Point mutations in a nanobody designed against a HicB family antitoxin

The target was a bacterial type II toxin-antitoxin system HicB family antitoxin.

Target sequence: MKRFLVIIEQGKDNFSAYAPDLPGCVATGATYDDTLATMYEAIEFHLEAMIEDGEEIPSSPFSMTAYLAVPEPALRKAA

Starting nanobody, numbered sequentially along the chain: EVQLVESGGGLVQAGGSLRLSCVASGITFISKNMAWYRQPPGNERDWVATIADEFTYYADSVKGRFTVSRDNAKNTLYLQMNSLEPEDTATYYCWDRYRRIWGQGTLVTVSS

The predicted pose of the binder on its target:
Amino acid sequence: MKRFLVIIEQGKDNFSAYAPDLPGCVATGATYDDTLATMYEAIEFHLEAMIEDGEEIPSSPFSMTAYLAVPEPALRKAA
Amino acid sequence: EVQLVESGGGLVQAGGSLRLSCVASGITFISKNMAWYRQPPGNERDWVATIADEFTYYADSVKGRFTVSRDNAKNTLYLQMNSLEPEDTATYYCWDRYRRIWGQGTLVTVSS
């Protein structure tokens, strides 16, 4: 099993997903859940095509993402 | 029968611009997920840009210089290439993800 980071962006009426480690692998959908499901299939297809072309599947270190909420206008040490 | 036909390639000096077109024949509309790839002489085919609905994505090497777009009324995919460099020399292909078909390619040569 390989893990791929997926970034999902919201548009006006839909969503888009891409994987930084799989350039060109993109999916869209009407909802977040539909987009994620379609992206899973898109990744499978992308990997299949890479293998057929003799390309190595990207090896990336374990990575994690997070969102941090900070107040505007400044970041400073608590007094 | 569905075919993709690229056009607009040619010889251009570095710093110049070209606009590539990709027209689908044998179908009534271009798919919502389309891409441009390129194959430099003697090298493997590389991803350049993707348009999916209103979303656009670019390879790092072309970001800020190339723009993918489409005109649904004309059933045409475009690639606007600006600030061309000799490294952009390649045969450019459009790709229909939904139908899983490639075009025949159009050659772009960028001279120094």

All structures and outcomes described here were computed, and none has been tested in the laboratory.

1. Arg97Tyr, in CDR3 of the nanobody, was predicted to improve binding greatly over the starting design. The arginine had formed a hydrogen bond with the backbone of target Ala42. The tyrosine bonded instead to the backbone of target Gly24 and lay against Gly24 and Val26. Its ring probably suited this small, largely nonpolar patch by covering it while still offering a polar group to the backbone. Elsewhere, nanobody Asn33 switched its hydrogen bond from the backbone of target Val26 to Thr28, and nanobody Asp53 lost contact with Thr28. This mutant became the current lead.

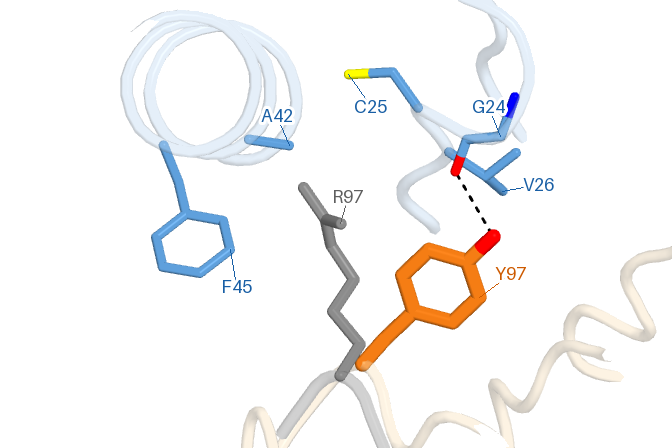
Arg97Tyr with target Gly24, Cys25, Val26, Ala42 and Phe45; in the close-ups, the old side chain is gray, the new one orange and the target's residues blue. Here and below, any dashes link polar atoms that lie close in one sampled model; a bond that most other predictions lack is treated as absent in the text.

2. Asp53Gly, in CDR2, was expected to reduce affinity sharply relative to the current lead. The aspartate had been hydrogen-bonded to Asn14, in a target loop, and without it the nanobody could not be placed reliably on the target. Glycine has no side chain to make that bond and also loosens the backbone, so either effect may have contributed.

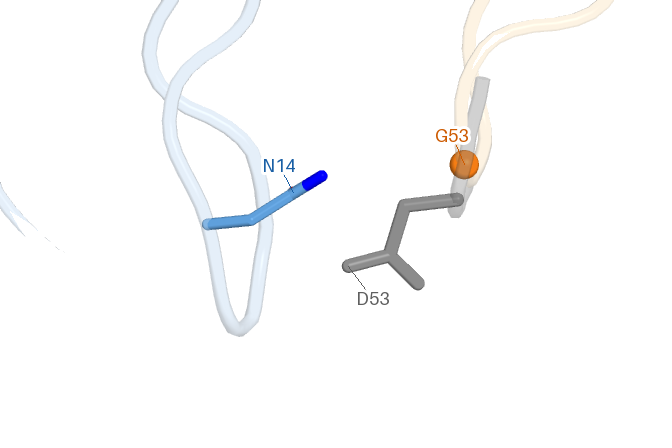
Asp53Gly shown with target Asn14.

3. Arg100Tyr, in CDR3, was predicted to be harmful. The arginine had rested against Phe45 on a target helix, and the tyrosine did the same, so the contacts did not explain the loss. Arginine combines a long, flexible chain with a flat, positively charged tip that can lie against an aromatic ring, and tyrosine may have been only a partial substitute.

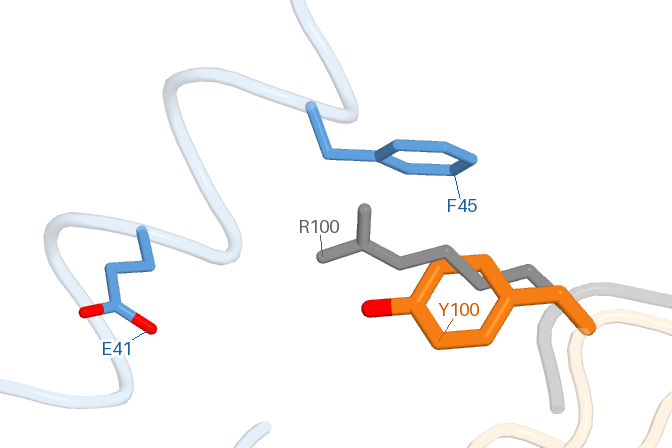
Arg100Tyr shown with target Glu41 and Phe45.

4. The Arg100Thr mutant was expected to be a much weaker binder than the current lead. Whereas the arginine had reached target Phe45, the threonine mutant gave no dependable model of the complex. A short, branched, uncharged side chain may have been unable to cover the phenyl ring from this position.

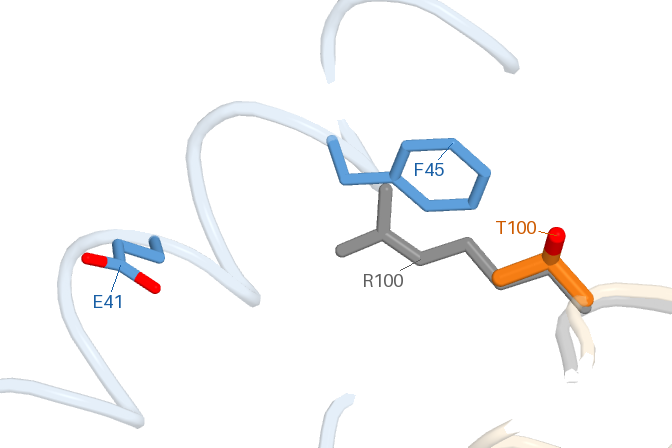
Arg100Thr shown with target Glu41 and Phe45.

5. Tyr57His, in CDR2, was predicted to impair binding severely. The tyrosine had made hydrogen bonds to target Glu9 and Ser16 and had lain against Tyr18 and Val26, all on the target's strands. Histidine kept only the contact with Tyr18. Although it is also aromatic and able to form hydrogen bonds, it is shorter and more polar. It probably could neither reach the partners of the tyrosine hydroxyl nor cover Val26.

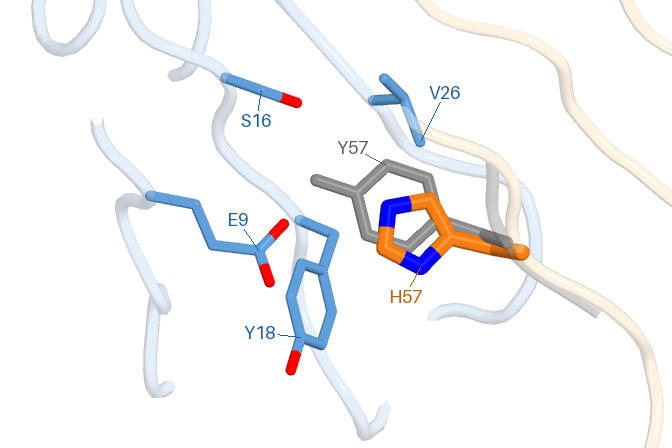
Tyr57His shown with target Glu9, Ser16, Tyr18 and Val26.

6. A large drop in affinity was expected for Arg100Leu. Like the arginine, the leucine sat against target Phe45, so nonpolar contact with that ring was apparently not enough. The arginine's length or charge may have mattered, particularly with the acidic target Glu41 nearby, although no salt bridge was seen in the current lead.

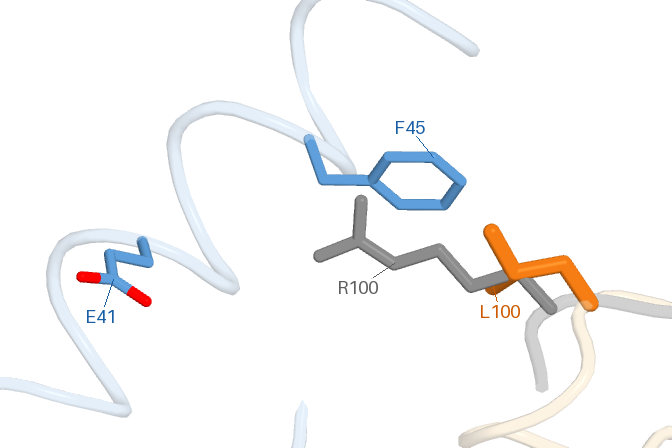
Arg100Leu shown with target Glu41 and Phe45.

7. Tyr97Gly was predicted to impair binding. The tyrosine's hydrogen bond to the backbone of target Gly24 and its cover of Gly24 and Val26 disappeared, and glycine made no consistent contact in their place. Nanobody Asn33 returned from target Thr28 to the backbone of Val26, and nanobody Asp53 again touched and bonded to Thr28, as in the starting design. This suggested that the tyrosine itself contributed to the interface, and that the earlier gain had not come merely from removing arginine.

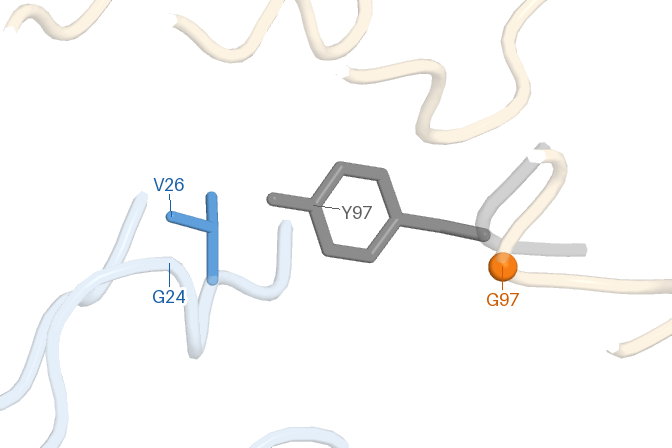
Tyr97Gly shown with target Gly24 and Val26.

8. Arg100Val was predicted to be very harmful. The arginine's contact with target Phe45 gave way to a complex with no well-defined arrangement. Valine resembles threonine in shape but is wholly nonpolar, and their similar outcomes suggested that a short, branched side chain was unsuitable regardless of polarity. Of the replacements for Arg100, tyrosine, the longest and the only flat one, cost the least.

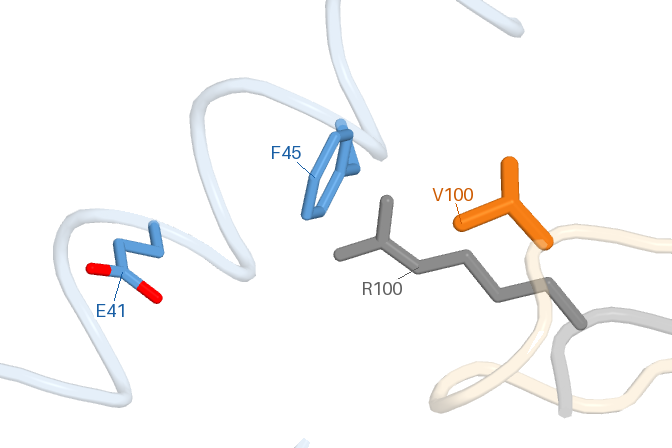
Arg100Val shown with target Glu41 and Phe45.

9. With Glu54Phe, in CDR2, the nanobody was expected to be a far weaker binder. The glutamate had formed a hydrogen bond with the backbone of Lys12, in a target loop, and the mutant's position on the target was uncertain. A phenyl ring cannot replace that bond, and it was probably a poor match for this polar loop.

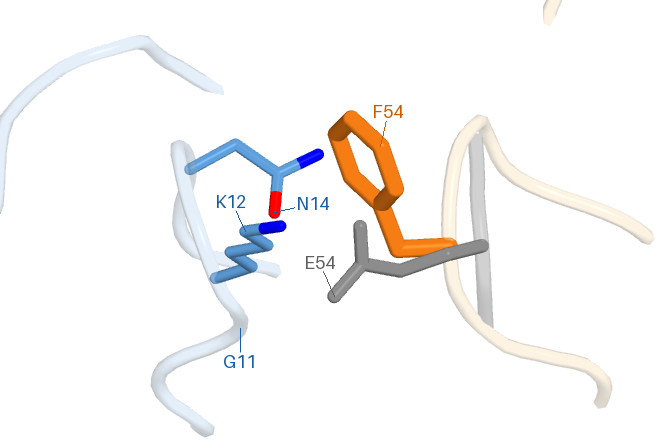
Glu54Phe, superimposed on the earlier design's pose, with target Gly11, Lys12 and Asn14.

10. Phe55Leu, also in CDR2, was expected to reduce affinity substantially. The phenylalanine had lain across target Glu9, Gln10, Gly11, Phe15 and Ser16, where the strands meet their connecting loop. No reliable binding mode emerged with leucine. Glycine leaves the target backbone exposed here, and a flat ring may have fitted that surface in a way that a branched aliphatic chain could not.

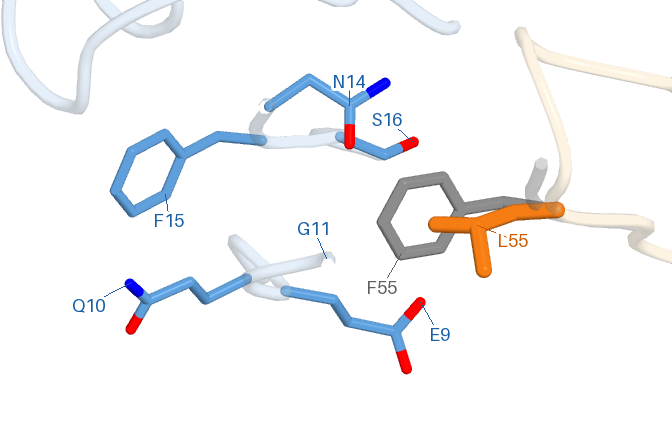
Phe55Leu, superimposed on the earlier design's pose, with target Glu9, Gln10, Gly11, Asn14, Phe15 and Ser16.

11. Ala52Ser, in CDR2, was predicted to be strongly harmful. The alanine had only grazed target Ser16, Val26 and Thr28, yet adding a hydroxyl left the complex poorly defined. Such light contacts did not account for the size of the effect. The methyl group may have occupied a tight space where a polar group could not find a partner.

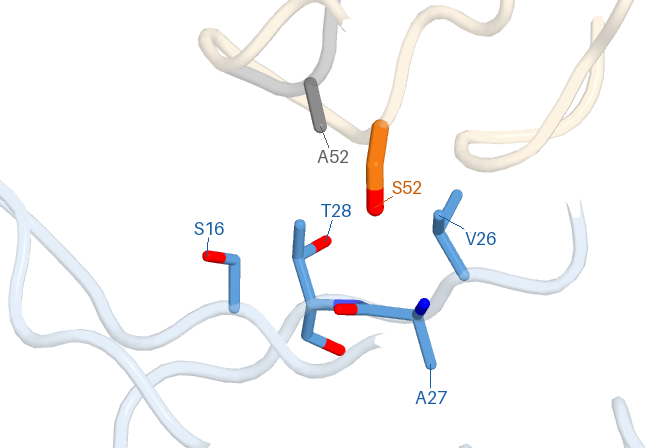
Ala52Ser shown with target Ser16, Val26, Ala27 and Thr28.

12. The Trp95Phe mutation, in CDR3, was expected to reduce affinity. The tryptophan had pressed against target Phe45, whereas the smaller ring made no lasting contact with the target. Nanobody Tyr97 also lost its bond to the Gly24 backbone and its contact with Val26, while nanobody Asn33 and Asp53 reverted to their starting contacts. The large indole therefore seemed both to reach the target helix and to help hold Tyr97 in place.

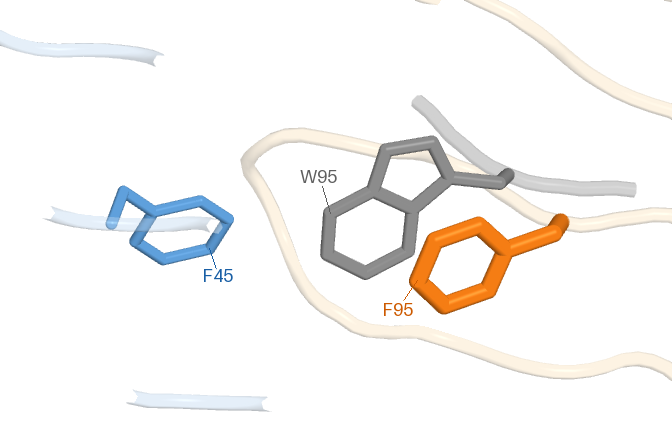
Trp95Phe shown with target Phe45.

13. Asp53Glu was predicted to be helpful. In the current lead, the aspartate had bonded only to target Asn14. The glutamate kept that hydrogen bond, added another to target Thr28 and lay against both residues. With the same charge and an extra methylene group, it was probably long enough to bridge the target's loop and the neighboring strand. The mutation was carried forward with Arg97Tyr, and this mutant became the current lead.

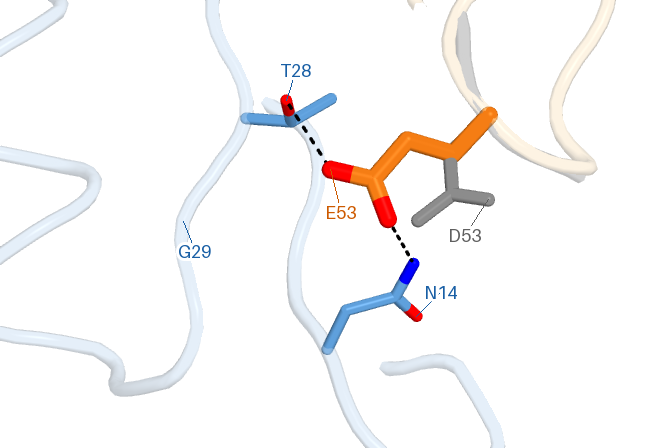
Asp53Glu shown with target Asn14, Thr28 and Gly29.

14. Relative to this new lead, Ala52Gly was predicted to impair binding greatly. Removing the methyl group that had brushed target Ser16, Val26 and Thr28 left the nanobody without a trustworthy placement. Since serine had also fared badly, the position appeared sensitive to both adding and removing a small group. Glycine may have left a gap or made CDR2 too flexible.

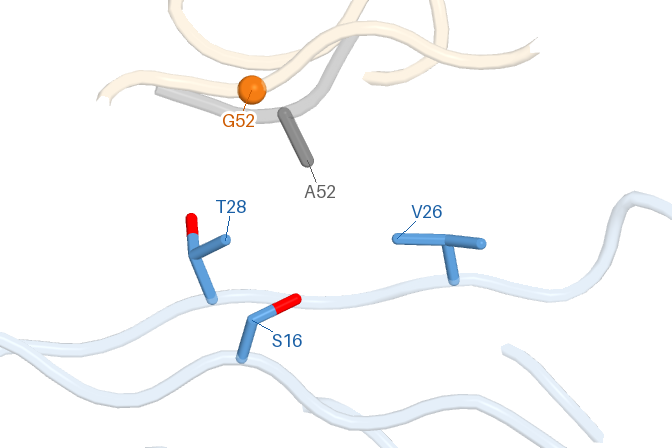
Ala52Gly, superimposed on the earlier design's pose, with target Ser16, Val26 and Thr28.

15. Phe55Leu, now made alongside Glu53, was again expected to give a much weaker binder. The ring had still covered target Glu9 to Gly11, Phe15 and Ser16, and the leucine mutant again could not be modelled in a settled orientation. The added contacts of the nearby Glu53 evidently did not compensate for the missing ring.

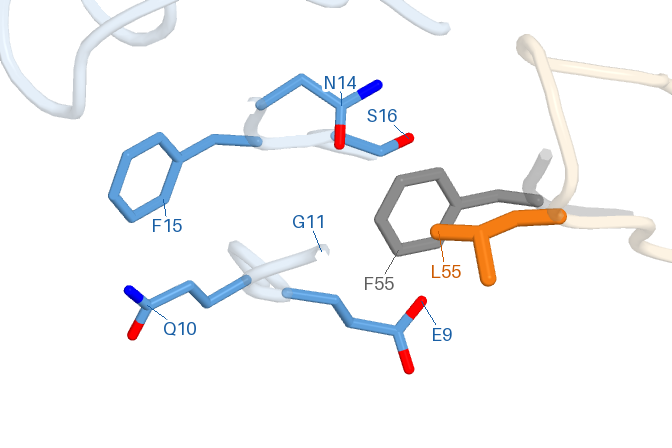
Phe55Leu, superimposed on the earlier design's pose, with target Glu9, Gln10, Gly11, Asn14, Phe15 and Ser16.

16. For Ala52Leu, a steep fall in affinity was expected. Alanine had made only slight contact with target Ser16, Val26 and Thr28, but the larger side chain yielded no credible complex, possibly because it crowded these strands. Taken together, the serine, glycine and leucine mutants suggested a space suited to a methyl group, or a need for alanine to maintain the shape of CDR2.

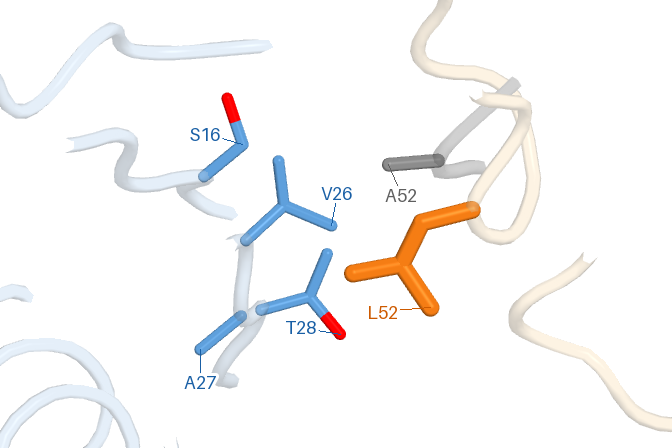
Ala52Leu shown with target Ser16, Val26, Ala27 and Thr28.

17. Phe55Val was predicted to be highly harmful. The broad contact with target Glu9 to Gly11, Phe15 and Ser16 was replaced by an uncertain binding mode. Valine is shorter than leucine and likewise lacks a ring, which supported the inference that this surface needed a wide, flat side chain and that hydrophobicity alone was insufficient.

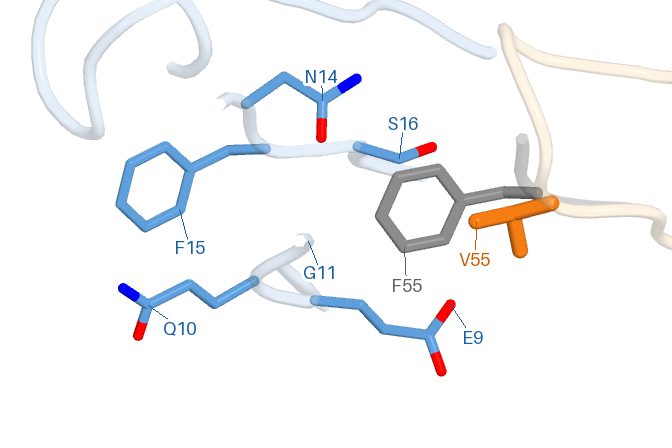
Phe55Val, superimposed on the earlier design's pose, with target Glu9, Gln10, Gly11, Asn14, Phe15 and Ser16.

The best design overall was mutant 13, which carried Arg97Tyr and Asp53Glu. It was expected to be a much stronger binder than the starting nanobody, although its interface was modelled with only moderate confidence.

Final sequence: EVQLVESGGGLVQAGGSLRLSCVASGITFISKNMAWYRQPPGNERDWVATIAEEFTYYADSVKGRFTVSRDNAKNTLYLQMNSLEPEDTATYYCWDYYRRIWGQGTLVTVSS

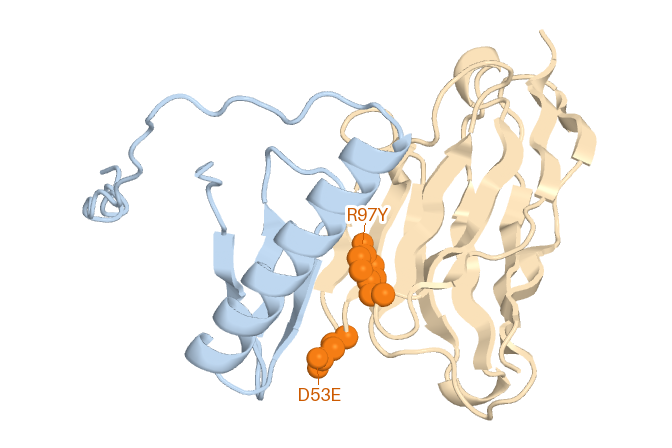
The whole final complex, with the target in pale blue, the nanobody in pale orange and the side chains that differ from the start as orange spheres.

Some contacts in this design were never probed by mutation. Nanobody Asn33 bonded to target Thr28, Trp47 lay against target Pro23 and Gly24, and Thr50 touched target Val26. Nanobody Glu44 remained close to the like-charged target Glu55, at an unknown cost.

Across the target's strands and adjoining loops, the predictions favored aromatic side chains on the binder: Phe55 over the surface around Gly11, Tyr57 bonding to Glu9 and Ser16 while covering Tyr18 and Val26, and Tyr97 on Gly24 and Val26. At the polar edge, they favored a glutamate at binder position 53, long enough to reach both Asn14 and Thr28, and another at 54, which bonded to Asn14 in the final model. Against the helix, they favored the large Trp95 and the long, charged Arg100, both meeting target Phe45. They disfavored smaller replacements for the aromatic residues, glycine at 53, phenylalanine at 54, uncharged and especially short or aliphatic side chains at 100, and anything smaller, larger or more polar than alanine at 52.